# Side-chain changes in a minibinder against Stage V sporulation protein S

The target was the bacterial Stage V sporulation protein S.

Target sequence: MEVLKVSAQSNPKAVAGALTAVFRQHGKAEVQAVGAGAVNQAVKAIAIARGFIAPNGIDLVMIPAFAEINIDGEERTAIKFIVEPR

Starting binder sequence: SEAAITNTLERLLRTALKIAEGMTEAQAINTFKSMLGDVLRAIEEDDDEDQTPGEKGAVIALAKRLIKKELKKFMKELRRRMREEPGLFLQ

The predicted pose of the binder on its target:
Amino acid sequence: MEVLKVSAQSNPKAVAGALTAVFRQHGKAEVQAVGAGAVNQAVKAIAIARGFIAPNGIDLVMIPAFAEINIDGEERTAIKFIVEPR
Amino acid sequence: SEAAITNTLERLLRTALKIAEGMTEAQAINTFKSMLGDVLRAIEEDDDEDQTPGEKGAVIALAKRLIKKELKKFMKELRRRMREEPGLFLQ
């Protein structure tokens, strides 16, 4: 399953829509953010997605975790958000 | 911005191609259309008090153009993979 990568420049509504789509197909989703700006957009997107899914009777939650990623040969610490139903 | 939306749609396209494994062409296209619909609906949500109606209309119009491009890209890539890796898909 592809991880939804988010940047500081991401549109939170577009990410929320994509997150909702992935969740509806898989019953879970994962979002990845590197840096404070990206984390901000990811959290906003998840909050928006909760509103879209709530009418279906599903209470989405997110679990933050550290992830190590490789960007241009360098390891960097990212935050991943595991999004699942409660 | 266009890049802000395009990057998200490209990630979604990759996910949709993986989901398409085990589907017919029609099933895969309809699934991606449904996923793109979720993105458009999220952008259309009228909850941004800092956005004028004109600005919102422009973003929606941009999103529709980008979604149309991504759907064409998806169909082209899906058909290529079905030709090259037919064992991954339903006929």

All structures and binding outcomes described here were predicted by a computational model, and none was measured in an experiment.

## Candidate 1: D46V

For D46V, the model expected binding to rise sharply over that of the starting design. The aspartate, in a binder loop just after helix 2, had made no stable contact with the target. The valine lay against target K13 and I48, and its backbone formed a hydrogen bond to K13. Removing a carboxylate that prefers to stay in water may have let the loop settle onto the target. The mutation was kept, and this candidate became the baseline.

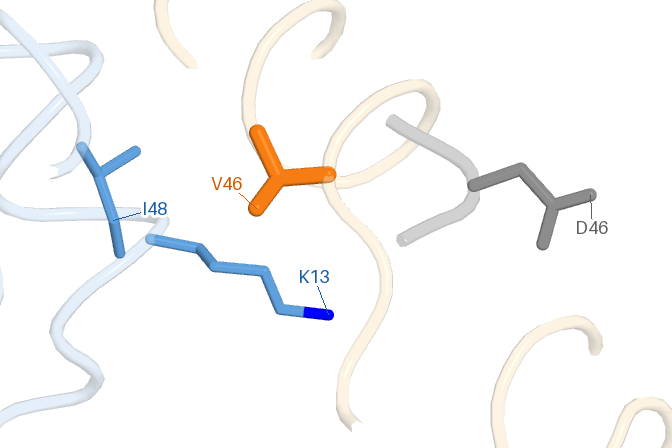
D46V beside target K13 and I48, with the old side chain in gray, the new one in orange and target residues in blue. In every panel, a dashed line is a polar contact in that particular model; the discussion ignores those that don't recur across predictions.

## Candidate 2: D38L

D38L pushed predicted binding steeply downward. In helix 2 of the binder, D38 had rested on target A21 and formed a salt bridge with target R24. With leucine, the binder adopted a different pose, in which residue 38 met target V15 and A18. Leucine cannot pair with arginine, and the shift suggested that the aspartate had helped to position the helix. The baseline was retained.

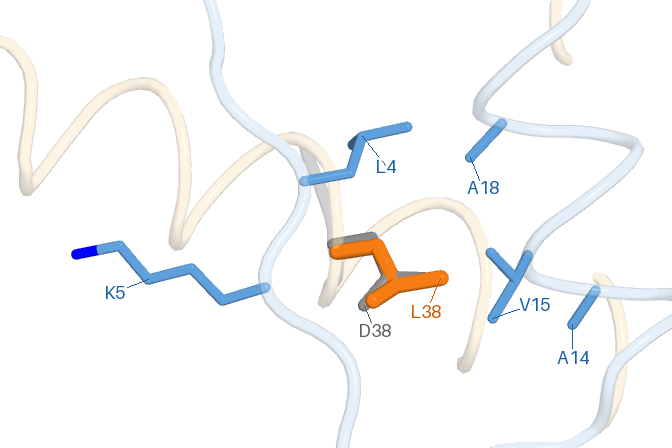
D38L with target V15, A18 and nearby residues, the old binder superimposed on the new pose.

## Candidate 3: A4L

Modelled binding with A4L worsened greatly. A4, near the beginning of binder helix 1, had touched S10 in a target loop. With leucine there, the model could not place the binder with confidence, so no new contacts could be assigned. The helix probably passed too close to the loop to admit a large branched side chain. Alanine stayed.

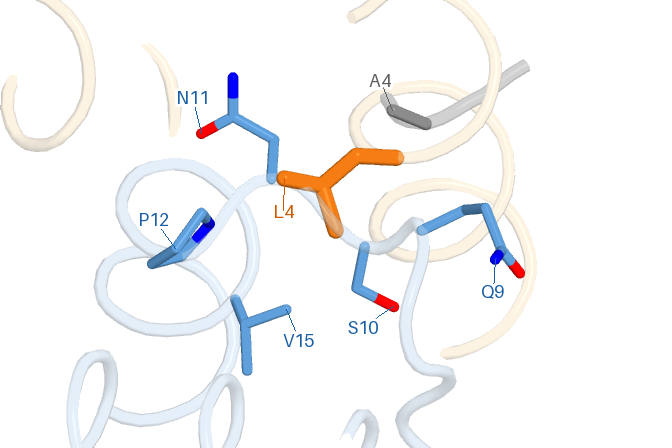
A4L overlaid on the baseline pose, near target Q9, S10 and N11.

## Candidate 4: T15A

For T15A, computed binding to the target was higher. This position in binder helix 1 lay against target E2 both before and after the mutation. The new contact appeared further along the helix, where the backbone of binder A4 formed a hydrogen bond with the backbone of target N11. Alanine is smaller than threonine and better suited to a helix, and either property may have improved the seating of helix 1. T15A joined D46V in the baseline.

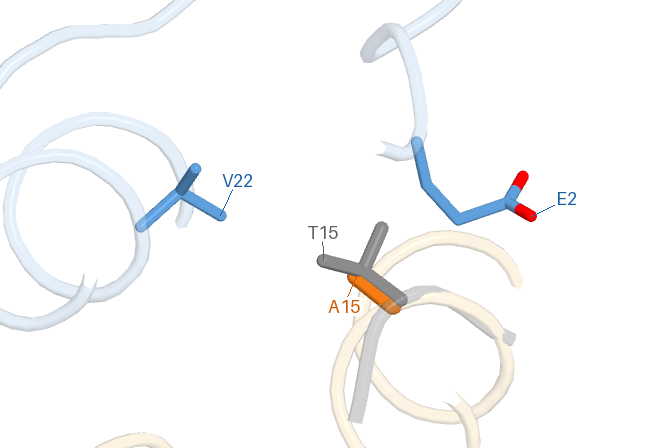
T15A with target E2 and V22.

## Candidate 5: L12F

The binder bearing L12F was predicted to hold the target far less well than the baseline did. L12, in helix 1, had covered target A18, whereas the phenylalanine variant had no reliable bound arrangement. Both side chains are hydrophobic, which pointed to size and shape as the likely difficulty: a rigid aromatic ring may not have fitted against the target helix where leucine did. The mutation was discarded.

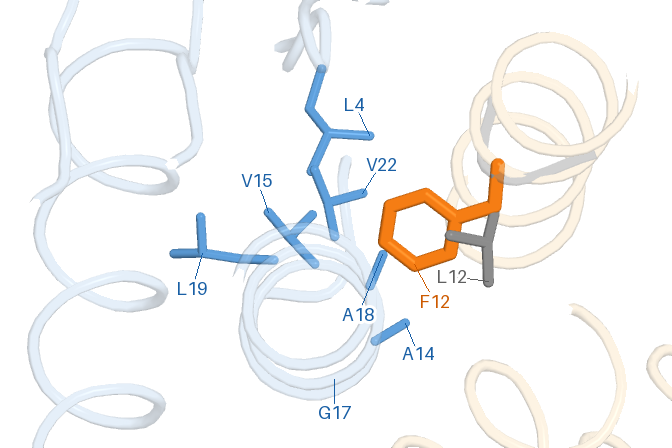
L12F overlaid on the baseline pose, with target residues including V15, A18 and V22.

## Candidate 6: D38Y

For D38Y, the model expected binding to fall a long way. Binder residue 38 lost its contact with target A21 and its salt bridge to target R24. The complex rearranged, with the tyrosine hydrogen-bonded to target S10 and leaning on target V15. As with leucine, the contacts that an uncharged side chain found in another pose apparently did not make up for the original ones. The baseline kept D38.

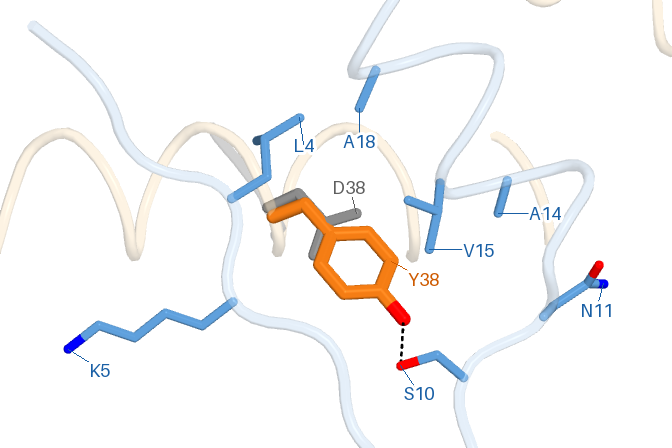
D38Y with target S10, V15 and nearby residues, the old binder superimposed on the new pose.

## Candidate 7: D48E

D48E left predicted binding essentially where it was. D48, in the binder loop, had formed a salt bridge with target K13. Glutamate preserved that bridge and also packed against the lysine, while the backbone hydrogen bond between binder A4 and target N11 disappeared. A loop facing a flexible lysine could plausibly accommodate either length of acidic side chain. The mutation was not carried forward.

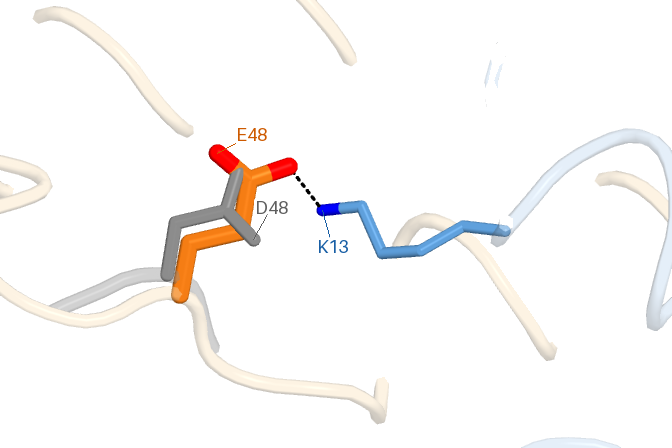
D48E beside target K13.

## Candidate 8: D38E

Predicted binding with D38E worsened severely. The contacts of binder D38 with target A21 and R24 gave way to a complex too uncertain to interpret. Glutamate retains the negative charge and adds only a methylene group, so charge alone was insufficient here. Together with the leucine and tyrosine variants, this suggested that the site needed the short reach of aspartate. The same exchange had been tolerated in the loop, but in helix 2 it was rejected.

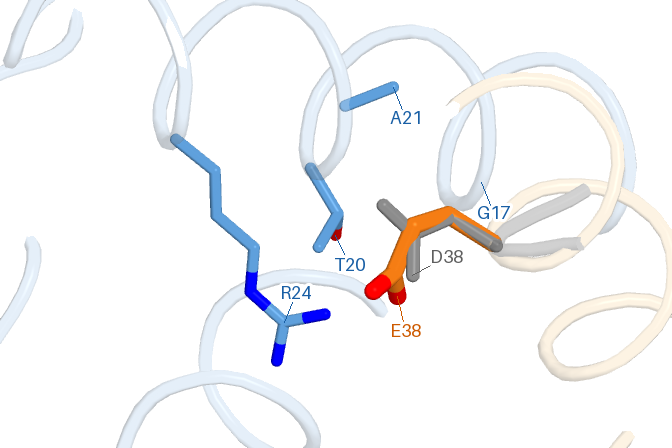
D38E overlaid on the baseline pose, with target G17, T20, A21 and R24.

## Candidate 9: A15K

For A15K, modelled binding to the target was much lower. Binder A15 had sat against target E2, and a lysine might in principle have paired with that glutamate. The model, however, found no dependable placement for the variant. Since alanine had also outperformed threonine, a likely reading was that small size mattered more at this position than a complementary charge. A15 remained in the baseline.

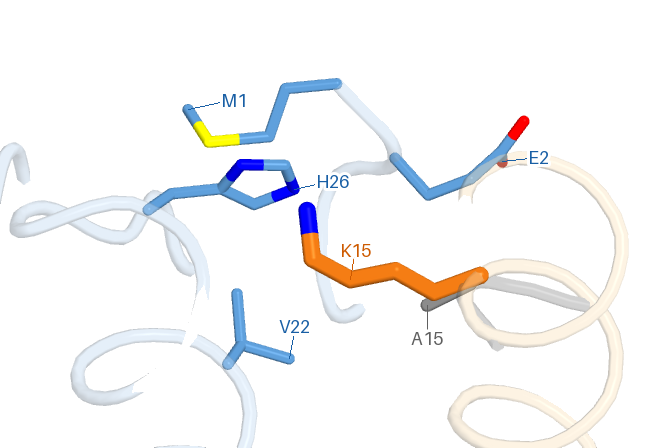
A15K overlaid on the baseline pose, with target M1, E2, V22 and H26.

## Candidate 10: V39A

The binder bearing V39A was expected to stick far more weakly than the baseline. V39, in helix 2, had spanned target A14, G17 and A18, and after its truncation the position of the binder became uncertain. Alanine and glycine make a low, nonpolar patch on a helix, leaving the partner to supply the bulk for close packing. Alanine at position 39 was probably too short to fill that space. Valine was retained.

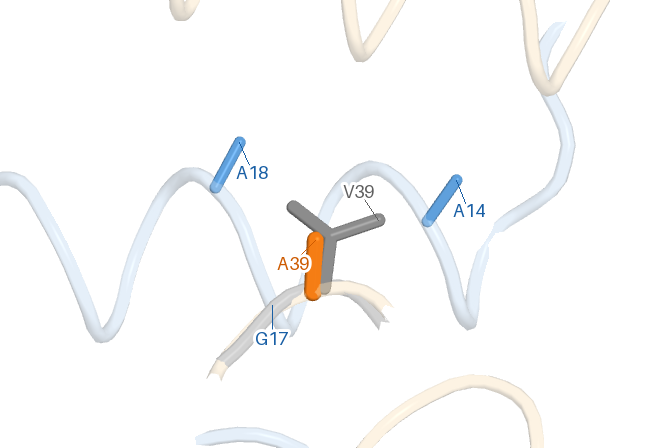
V39A overlaid on the baseline pose, opposite target A14, G17 and A18.

## Candidate 11: R11Q

For R11Q, the model expected binding to rise. R11, in binder helix 1, had packed against target K5, bringing two positive charges close together. Glutamine maintained the packing and formed a hydrogen bond to the backbone of K5. Elsewhere, binder D38 gained contact with target T20, and the backbone hydrogen bond from binder A4 to target N11 was lost.

The neutral amide probably helped by replacing a repulsion with a favorable polar contact, although the two effects could not be separated. R11Q entered the baseline alongside T15A and D46V.

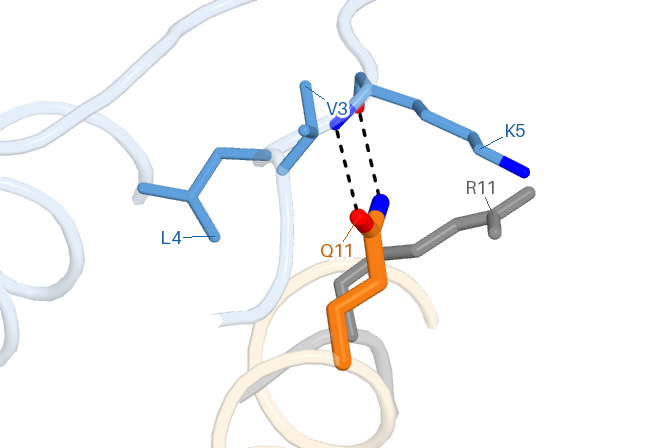
R11Q with target V3, L4 and K5.

## Candidate 12: K18E

K18E drove computed binding sharply downward. K18, in binder helix 1, had no persistent contact with the target, and the glutamate variant yielded no trustworthy pose. The contacts therefore did not explain the result. Reversing the charge might have disturbed the binder's own helix or introduced repulsion from target E2, but both ideas were conjecture. The baseline was unchanged.

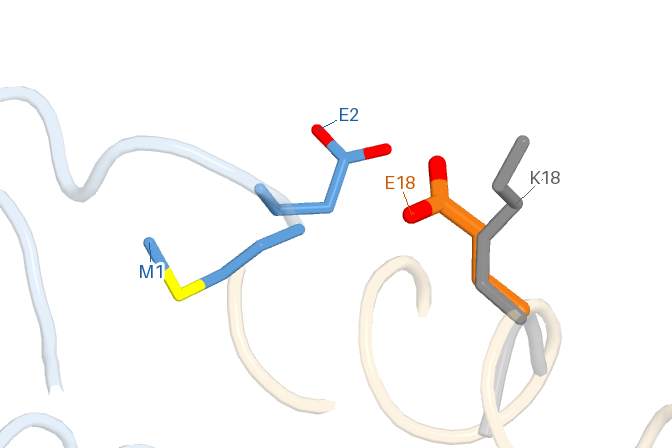
K18E overlaid on the baseline pose, with target M1 and E2.

## Candidate 13: D48T

Predicted binding with D48T held about level. The salt bridge from binder D48 to target K13 was replaced by simple packing of threonine against the same lysine. Aspartate, glutamate and threonine had thus all served about equally, suggesting that this ion pair contributed little net benefit. Salt bridges often do, because their attraction is offset by the cost of drawing charges out of water. D48 stayed in the baseline.

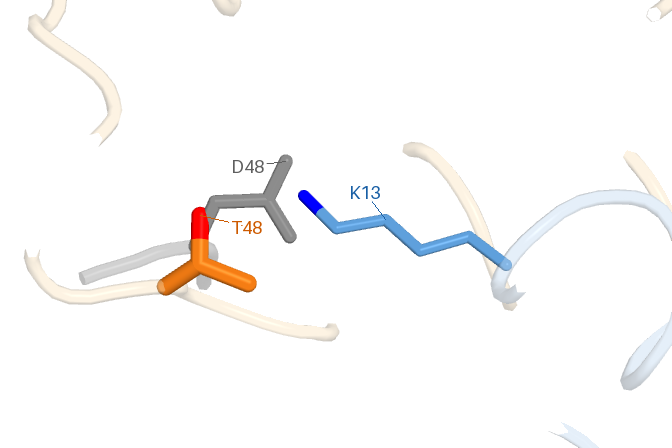
D48T beside target K13.

## Candidate 14: V46G

For V46G, modelled binding to the target was roughly steady. Glycine gave up the valine's packing against target K13 and I48 but preserved the backbone hydrogen bond to K13. Binder D48 also lost its salt bridge to that lysine, and binder K56 brought a like charge near it.

The result clarified the effect of D46V. Since the valine side chain could be removed at little cost, the earlier gain probably owed more to the loss of aspartate and the formation of the backbone bond than to hydrophobic packing. The baseline kept valine.

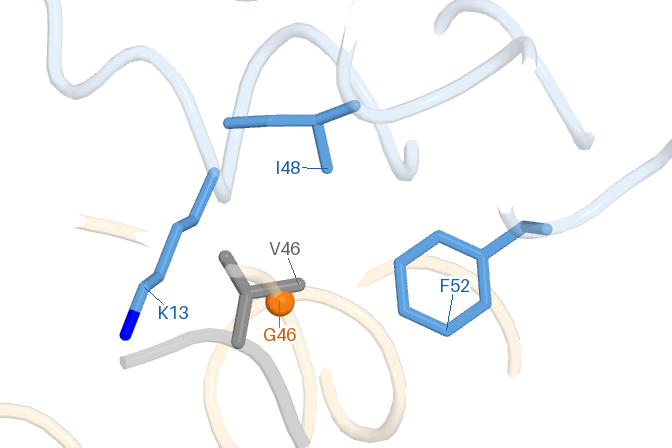
V46G with target K13, I48 and F52.

## Candidate 15: T8K

The binder bearing T8K was predicted to grip the target much less well than the baseline did. T8, in helix 1, had nestled against target A14 and V15. With lysine, the model did not settle on a credible complex. A long, charged side chain was probably a poor match for this close, nonpolar contact, to which threonine could offer a methyl group. The mutation was dropped.

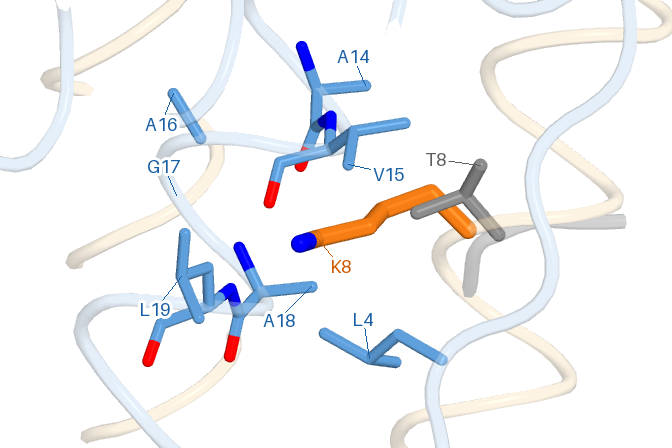
T8K overlaid on the baseline pose, with target residues including A14, V15 and A18.

## Candidate 16: T8E

For T8E, the model expected binding to fall, though less drastically than for T8K. Glutamate still touched target A14 and V15, but the surrounding contacts shifted. Binder Q11 gained contact with target L4, and binder L12 with target A21. Meanwhile, binder A4, I5 and I43 parted from target S10, N11 and K13, respectively.

The interface appeared to make room for glutamate by loosening at the beginning of helix 1. Longer side chains of both charges had now fared worse, suggesting a preference for a compact, neutral residue. T8 was retained.

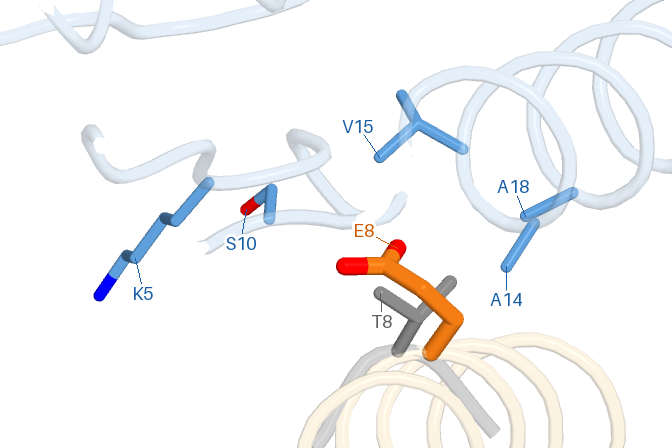
T8E with target K5, S10, A14, V15 and A18.

## The resulting design

The best design in the series combined R11Q, T15A and D46V. Its predicted binding was far better than that of the starting design, and its interface was modelled with confidence.

Final binder sequence: SEAAITNTLEQLLRAALKIAEGMTEAQAINTFKSMLGDVLRAIEEVDDEDQTPGEKGAVIALAKRLIKKELKKFMKELRRRMREEPGLFLQ

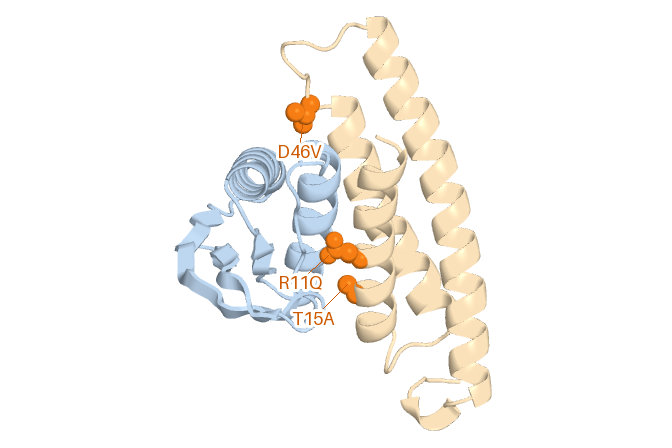
The whole final complex, with the target in pale blue, the binder in pale orange and the side chains of binder Q11, A15 and V46 as orange spheres.

## What the predictions favored against this target

The predictions favored two binder helices fitted closely over the small target residues A14, V15, G17 and A18. Binder T8, L12 and V39 carried this contact, with a compact neutral residue preferred at 8, an aliphatic one over an aromatic ring at 12, and more bulk than alanine at 39. On either side, at binder positions 4 and 15, alanine did best among the residues tried.

Among the polar contacts, binder position 38 favored aspartate opposite target R24, and even glutamate was no substitute. Position 11 favored a neutral hydrogen-bonding side chain beside target K5. The binder loop facing target K13 was more permissive: valine or glycine at 46 supported the backbone hydrogen bond, and position 48 did not require a charge.

The choices to avoid, on these predictions, were added bulk at binder positions 4, 12 and 15, long charged side chains at 8, a shortened side chain at 39 and replacement of D38. Arginine at 11 and aspartate at 46 were also disfavored, as was glutamate at 18, even though the lysine it replaced made no stable contact with the target.